Target, a phosphatidylethanolamine-binding protein from unclassified Candidatus Dependentiae: MELQIDAFTSNHKDEIPKKYTCDGEEQSPGLQWGDVPSNVKSFALVMEALDVPHRSNPLVLWVVYNIPGDVRKIATNTLPKEALVGTNDLGKIGYSGPCPKPGSKHERYHIVLFALDIKLDLVPGATEYDLTRAMKGHILDTGEEVAVHERCG

Starting design, a 73-residue helical minibinder: QRSIYRAMWIIVVLYIRIKLFSDDDSEKFRKAQDIYNRFLDLADSGDLDYEELERIRREMRRLLREFLREQRQ

Here is the predicted structure of the unmutated complex.
């Protein structure tokens, strides 16, 4: 699958726009995608920060699941009503924006979209771990995008 | 140069995903390791070519899709 993410500029600038970050309104990114396999029943997505100091694993910022299988686009700060939101690694049920330490450089952010052959039987507030276990054996395809972000001090 | 960095990071992410999902399939993981070693050799050469990186990224994605298909069986 091919992703386009409004927060990840096509020009590969050093900065994610402030409205998606802790320096602004902290709005969730809009996404659109194509090259979708047949028989998709739902989508899930995970956003994570890859370069958080003193962590060996990525920091999960956003977990969404049960996006309807006929959806190809989500707008900024909006989700389909049937979609469920998980608990991120900051303990929030929702989106947390990029918020690196001031003066940090070259921090990477990753979004993955999963196309699934089922709707997941998960309650609201599931973790990325719960999502990964529930998706096992049901993933038709993935789509990935990466951005680099720098926060001036 | 940013297109090169994007391709490199996506190769890394795809490799990690195959590694995390391949706990019981060492053959698929070995294929992923071979492709990843070609990426590392290219990166070590210091003369990165976007088209070569895109070929490696597409190979890794094809392998991931094969792995996902087999997991559904």
């Amino acid at each position: 699958m091919e992703l386009q993410i409004d927060a990840f500029t096509s020009n590969h600038k050093d900065e994610i726009p402030k409205k998606y970050t802790c320096d602004g309104e902290e709005q969730s990114p809009g996404l659109q995608w194509g090259d979708v396999p047949s028989n998709v029943k739902s989508f899930a997505l995970v956003m994570e920060a890859l370069d958080v100091p003193h962590r060996s694993n990525p920091l999960v910022l956003w977990v969404v699941y049960n996006i309807p299988g006929d959806v190809r686009k989500i707008a900024t700060n909006t989700l389909p009503k049937e979609a469920l939101v998980g608990t991120n690694d900051l303990g929030k049920i929702g989106y947390s924006g990029p918020c690196p330490k001031p003066g940090s450089k070259h921090e990477r952010y990753h979004i993955v979209l999963f196309a699934l052959d089922i709707k997941l039987d998960l309650v609201p507030g599931a973790t990325e771990y719960d999502l990964t276990r529930a998706m096992k054996g049901h993933i038709l395809d993935t789509g990935e995008e990466v951005a680099v972000h720098e926060r001036c001090g | 140069q940013r297109s090169i960095y994007r391709a490199m990071w996506i190769i890394v992410v795809l490799y990690i995903r195959i590694k995390l999902f391949s706990d019981d399939d060492s053959e698929k993981f070995r294929k992923a390791q071979d492709i990843y070693n070609r990426f590392l050799d290219l990166a070590d050469s210091g003369d990165l070519d976007y088209e070569e990186l895109e070929r490696i990224r597409r190979e890794m994605r094809r392998l991931l899709r094969e792995f996902l298909r087999e997991q559904r069986q």

The site lay on the target's strands and neighboring loops. Binder helix 1 crossed target Arg108, His110, Val112 and Glu144 to Val146, while helix 3 followed the stretch from His138 to Glu144. All structures and effects were computed by comparing modelled complexes, and none was measured. Each candidate was made from the best design so far, called the parent.

The first candidate carried Arg65→Glu in helix 3, where the arginine lay against target Asp141 and formed a salt bridge with it. Modelled in complex with the target, it was seemingly a far weaker binder. No reliable placement emerged, plausibly because two negative charges now faced each other. The starting design remained the parent.

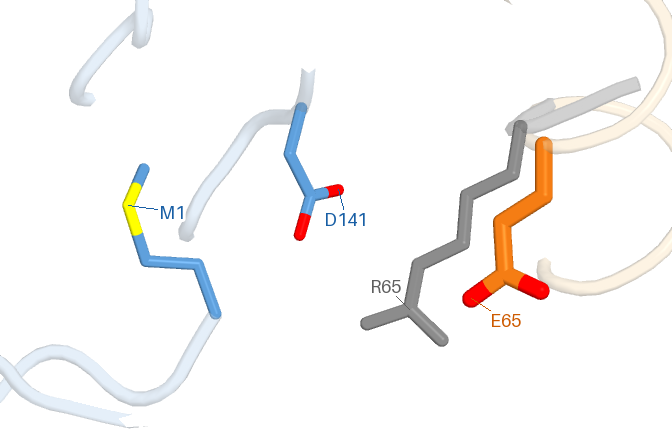
Arg65→Glu near target Met1 and Asp141, with the old side chain gray, the new one orange and target residues blue. Dashes in these pictures mark polar contacts in a single prediction; some don't hold up in repeat predictions, and the text doesn't count them.

Trp9→Tyr and Arg17→Lys came together in helix 1. The tryptophan had rested on target Arg108 and Val146, and the arginine had touched Val112 and paired with Glu144. The binder's predicted hold was far weaker, and its position uncertain. A smaller ring or a shorter cation could have been responsible, and both mutations were dropped.

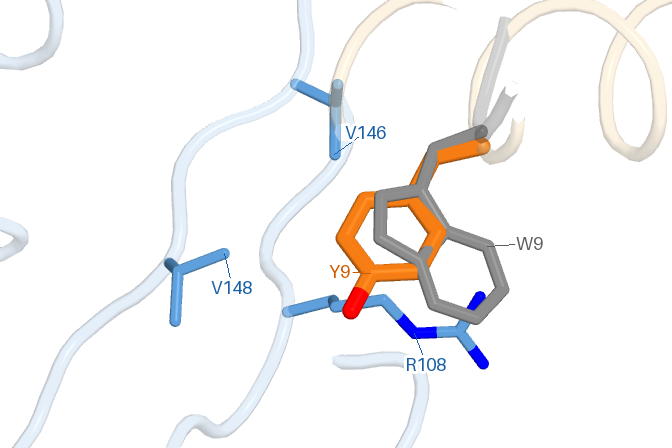
Trp9→Tyr with target Arg108, Val146 and Val148.

Arg2→Ala shortened a residue in the binder's opening loop that touched target His12 and formed a salt bridge with Asp14. In the prediction, it performed on par with the parent, which was retained. Alanine still reached His12, and binder Trp9 picked up Val148. The lost salt bridge, on a probably mobile end, appeared to be worth little.

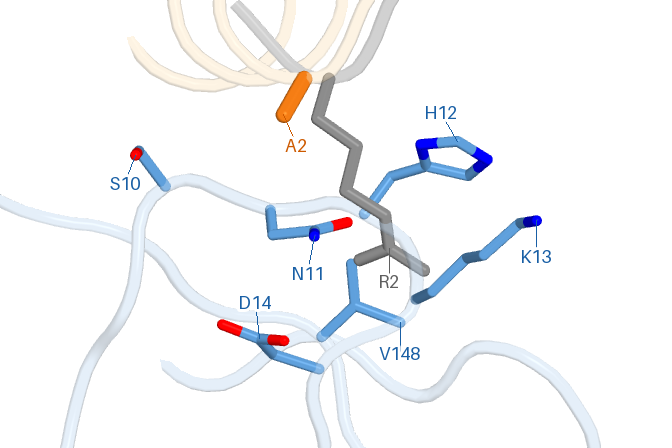
Arg2→Ala beside target Ser10 through Asp14 and Val148.

Arg72→Phe altered the end of helix 3, where arginine contacted target His138 and Leu140 and hydrogen-bonded to the Ile139 backbone. The computed interface became far weaker, and the mutation was discarded. The complex could not be modelled with confidence; a rigid ring may have fitted poorly where a flexible chain had lain.

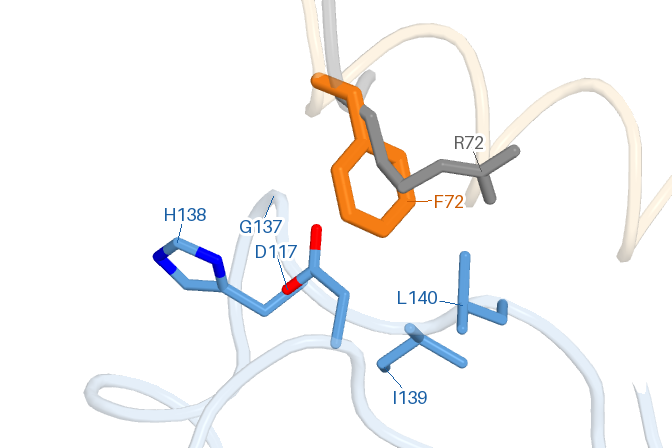
Arg72→Phe with target Asp117 and Gly137 through Leu140.

Leu68→Met changed a helix 3 residue seated against target Ile139 and Asp141. It brought a steep decline in predicted binding and was not kept. No dependable arrangement was found. Both side chains are hydrophobic, so leucine's compact, branched shape may have mattered.

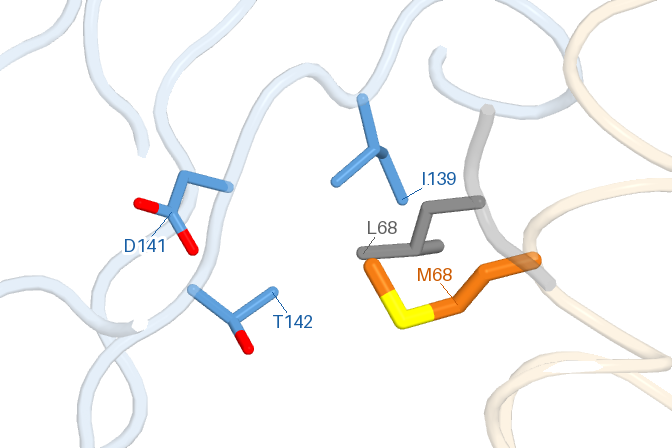
Leu68→Met with target Ile139, Asp141 and Thr142.

Arg61→Lys, also in helix 3, replaced an arginine that paired with target Asp141 and Glu144 and hydrogen-bonded to the Thr142 backbone. The modelled variant was seemingly a stronger binder and became the parent. Lysine preserved those interactions and added a hydrogen bond to Thr142 itself, suggesting that its compact charged tip suited this acidic spot. Binder Leu14 also reached Glu144, although Arg17 lost its salt bridge there.

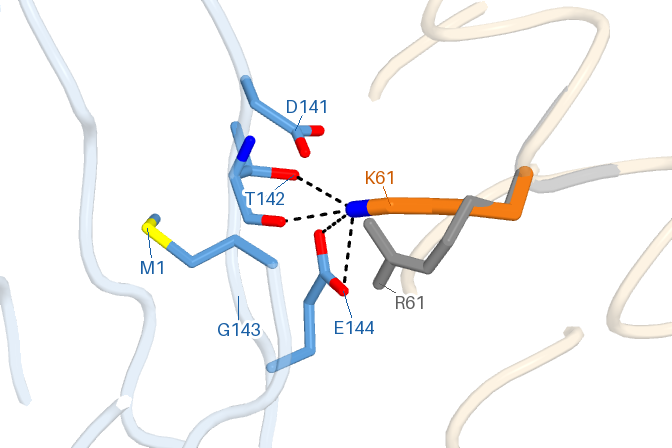
Arg61→Lys with target Met1 and Asp141 through Glu144.

Gln71→Phe was made near the end of helix 3, where glutamine only grazed target Gly137. The predicted hold was weaker, and the parent stayed. The ring lay against Lys136 and Gly137, but this added contact was perhaps poor compensation for putting a hydrophobic group beside an exposed, charged loop.

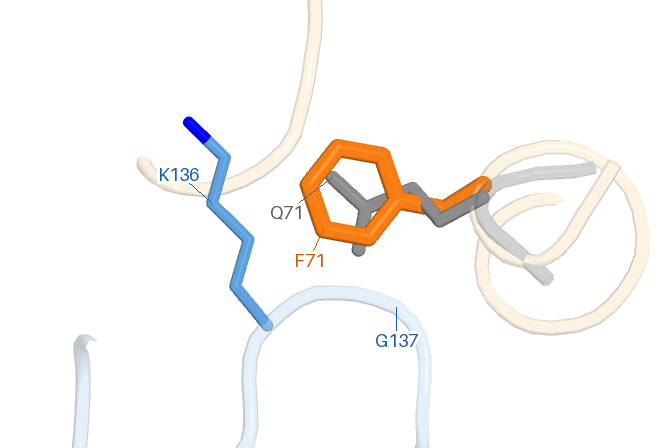
Gln71→Phe with target Lys136 and Gly137.

Leu14→Met changed the helix 1 leucine resting on target Glu144. This candidate was computed to perform far worse than the parent and was set aside. Methionine hardly reached Glu144. Leucine's shape may have supported the fit, though this small contact change did not explain so large a drop.

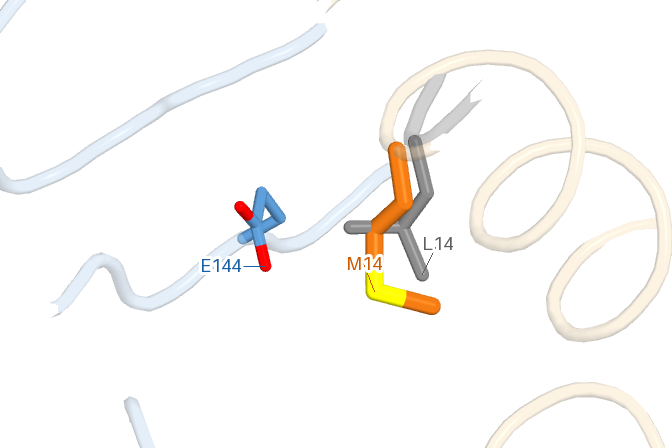
Leu14→Met with target Glu144.

Arg2→Trp returned to the opening loop, where the parent's arginine only brushed target Thr9, Asn11 and Asp14. The predicted interface became neither stronger nor weaker, so arginine stayed. Tryptophan settled on Val146, Ala147 and Val148. As with alanine, the result suggested that this position contributed little wherever it lay.

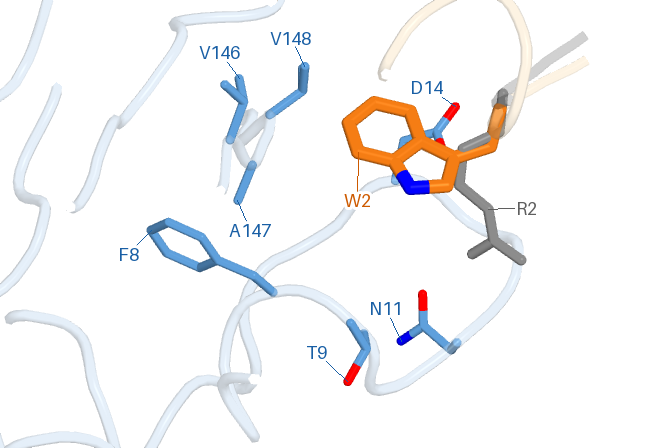
Arg2→Trp with target Phe8, Thr9, Asn11, Asp14 and Val146 through Val148.

Arg72→Trp replaced the arginine lying along target Gly137, His138 and Leu140 and bonded to the Ile139 backbone. Predicted binding declined sharply, and the mutation was rejected. Tryptophan made only glancing contact with Gly137, and new contacts from binder Arg2 and Gln71 did not compensate. Like phenylalanine, it seemed ill-shaped for this loop.

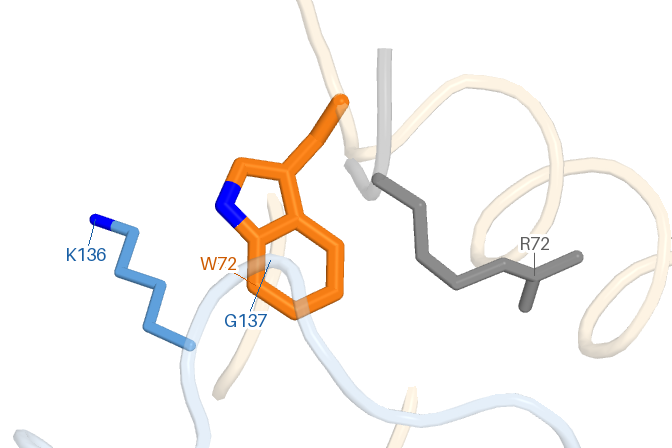
Arg72→Trp near target Lys136 and Gly137, with the old binder laid onto the new pose.

The next candidate combined Trp9→Phe with Leu68→Met. Tryptophan had touched target Arg108 and Val146, and leucine Ile139. The modelled variant was seemingly a weaker binder and was not carried forward. Phenylalanine kept those partners and added Leu50, while methionine touched Ile139 and Asp141, so the contacts did not explain the loss. Methionine's earlier showing made it a suspect, but the two mutations were not separated on this parent.

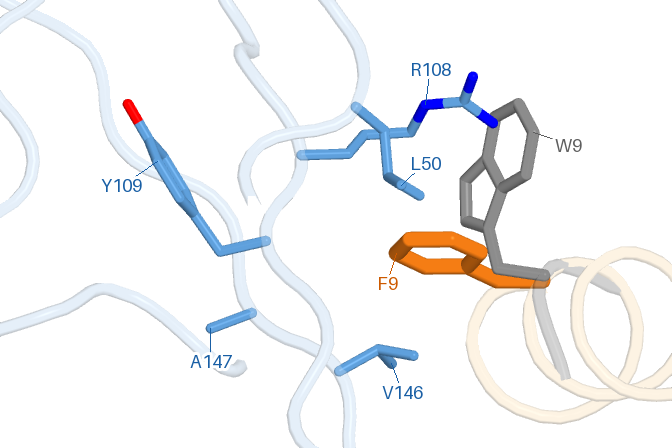
Trp9→Phe with target Leu50, Arg108, Tyr109, Val146 and Ala147.

Ile16→Arg changed a helix 1 residue with no consistent target contact. The predicted hold was stronger, and this became the parent. Arginine reached target Pro58, and binder Val13 gained Val146. The longer side chain probably bridged a gap that isoleucine could not.

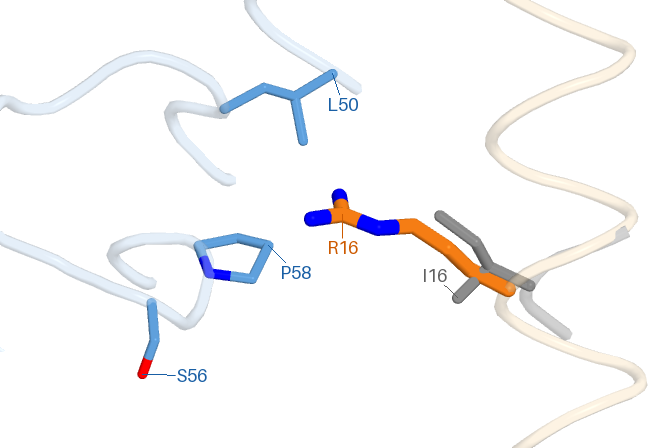
Ile16→Arg with target Leu50, Ser56 and Pro58.

Val12→Glu in helix 1 was paired with Gln71→Glu in helix 3. Valine had no regular partner, and glutamine merely skimmed target Lys136 and Gly137. The candidate was predicted to perform better than the parent and replaced it. Binder Glu12 formed a salt bridge with target Arg108, and Glu71 with Lys136, while Phe21 left Ile139. Matching these positive charges at the rim likely helped, though neither mutation could be credited alone.

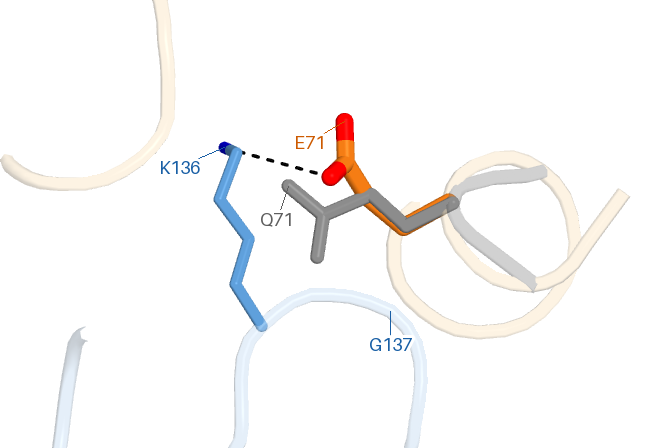
Gln71→Glu with target Lys136 and Gly137.

Val13→Pro fell in the middle of helix 1, where valine contacted target His110 and Val146. The computed interface became weaker, and valine was retained. Proline touched only His110, binder Ile10 lost Glu145, and Arg17 lost Val112 and a salt bridge to Glu144 that it had regained. Proline lacks the backbone NH that helical hydrogen bonding uses, so distortion could explain these losses, which new salt bridges elsewhere did not offset.

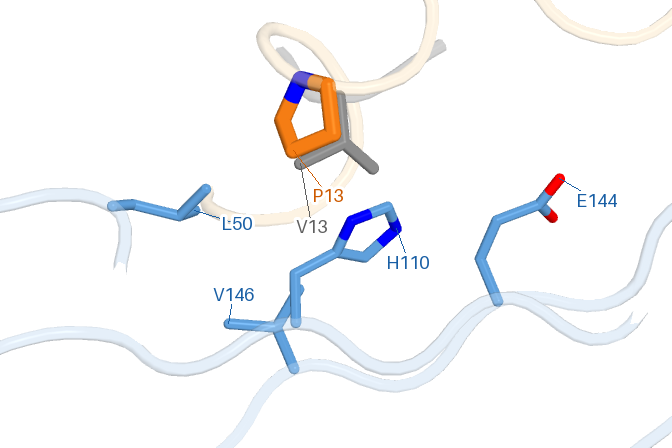
Val13→Pro with target Leu50, His110, Glu144 and Val146.

Ile10→Phe and Leu68→Thr were introduced together. The helix 1 isoleucine had lain along target Glu144, Glu145 and Val146, and the leucine on Ile139. Predicted binding fell steeply, and both were dropped. With no trustworthy complex to inspect, crowding by the ring and lost hydrophobic cover at Ile139 both remained possible causes.

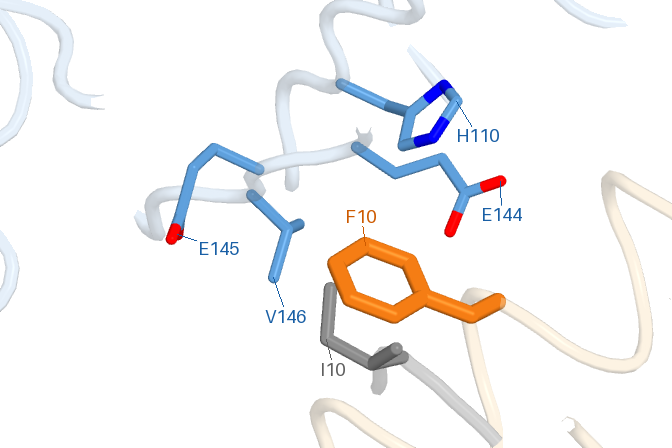
Ile10→Phe with target His110 and Glu144 through Val146.

Glu71→Asp and Arg72→Met changed adjacent residues, the first paired with target Lys136 and the second touching Gly137, His138, Leu140 and the Ile139 backbone. The modelled variant was seemingly no different as a binder, and the parent stood. Aspartate kept the salt bridge and added a hydrogen bond to the Gly137 backbone, while methionine retained only Leu140. A flexible chain may be tolerable at position 72 where rings were not, or aspartate may have masked a loss.

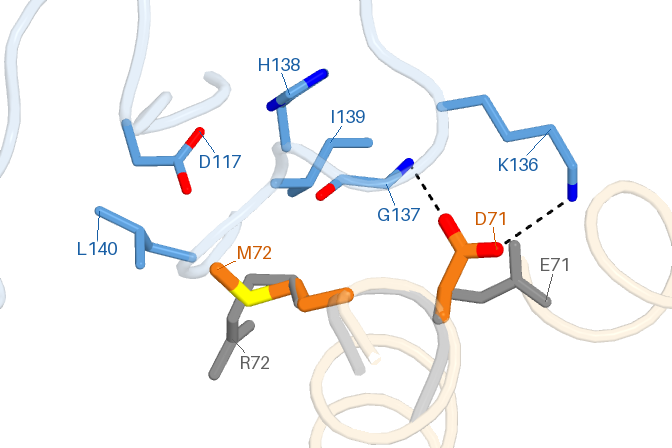
Arg72→Met and Glu71→Asp with target Asp117 and Lys136 through Leu140.

Leu20→Lys altered a helix 1 residue without a steady partner. The predicted hold was essentially unchanged, so leucine stayed. Lysine paired with target Glu128, but binder Arg16 lost a salt bridge it had been making with Glu48 and sat close to the like-charged Arg108. These changes may have cancelled out.

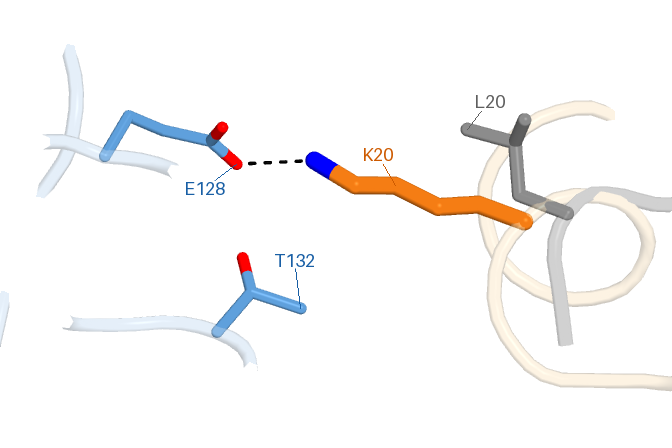
Leu20→Lys with target Glu128 and Thr132.

Tyr5→Arg, early in helix 1, replaced another residue lacking consistent target contact. It was computed to perform on par with the parent and was not adopted. Arginine formed a salt bridge with target Asp14, while binder Ser3 lost its hydrogen bond there and Ile10 lost Val146. Asp14 seemed simply to have traded partners.

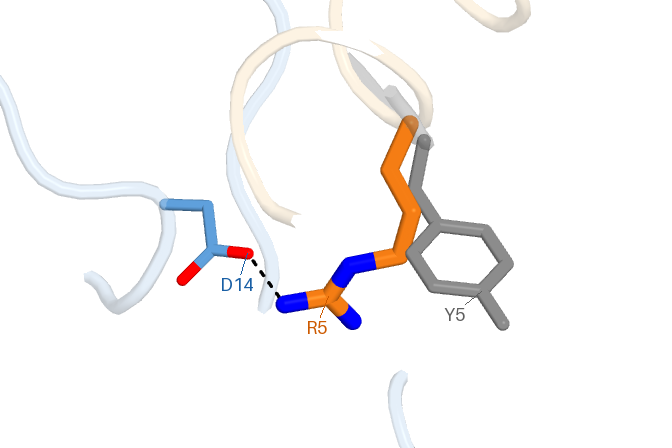
Tyr5→Arg with target Asp14.

Ile10→Leu changed the branching of the side chain lying along target Glu144, Glu145 and Val146. The predicted interface became neither stronger nor weaker, and isoleucine stayed. Leucine touched only Glu144, which suggested that the other contacts were dispensable when a similar aliphatic residue filled the position.

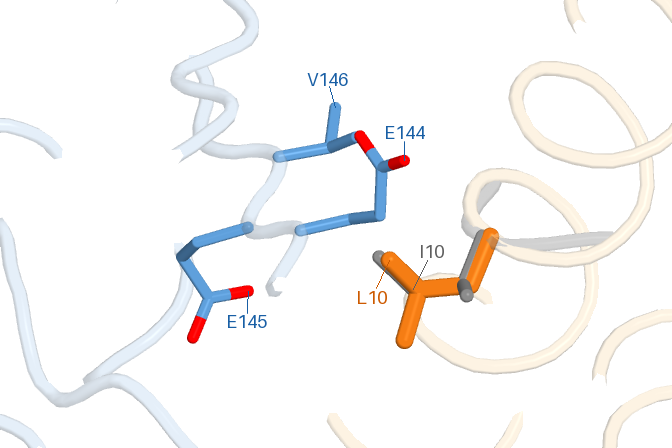
Ile10→Leu with target Glu144, Glu145 and Val146.

The best design carried Arg61→Lys, Ile16→Arg, Val12→Glu and Gln71→Glu. It had a confidently modelled interface and was predicted to bind far better than the start.

Final design: QRSIYRAMWIIEVLYRRIKLFSDDDSEKFRKAQDIYNRFLDLADSGDLDYEELERIRREMKRLLREFLREERQ

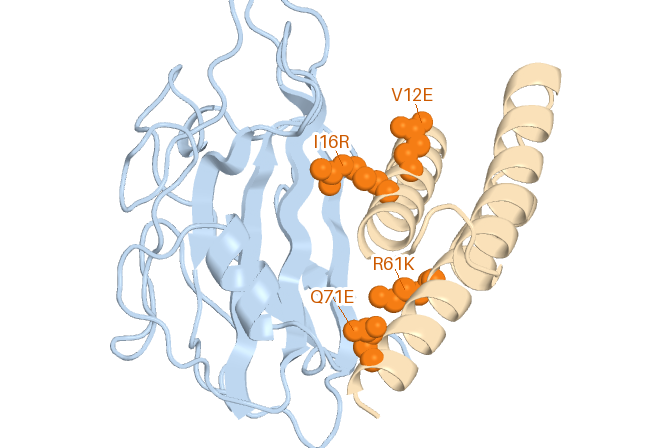
The final complex, with the target pale blue, the binder pale orange and the side chains that differ from the start as orange spheres.

Overall, the predictions favored a binder that matched the target's charges around a close hydrophobic fit. Target Asp141, Thr142 and Glu144 were best met by positive binder residues: Lys61, Arg65 and Arg17, the last never tested alone. At the rim, the models favored Arg16 reaching toward target Glu48 and Pro58, and the pair of Glu12 and Glu71 facing target Arg108 and Lys136.

The preferred hydrophobic residues on the binder were Trp9 over target Arg108 and Val146, isoleucine or leucine at position 10, Val13 on His110 and Val146, Leu14 against Glu144, and Leu68 on Ile139. Binder Arg72 followed the target backbone at Ile139, although methionine was tolerated there alongside Asp71.

The predictions argued against a negative charge at binder position 65, aromatic rings at 71 or 72, methionine at 14 or 68, and proline within helix 1. New contacts from positions 2, 5 and 20 brought no predicted gain, so an added salt bridge or hydrophobic contact was best judged together with whatever it displaced.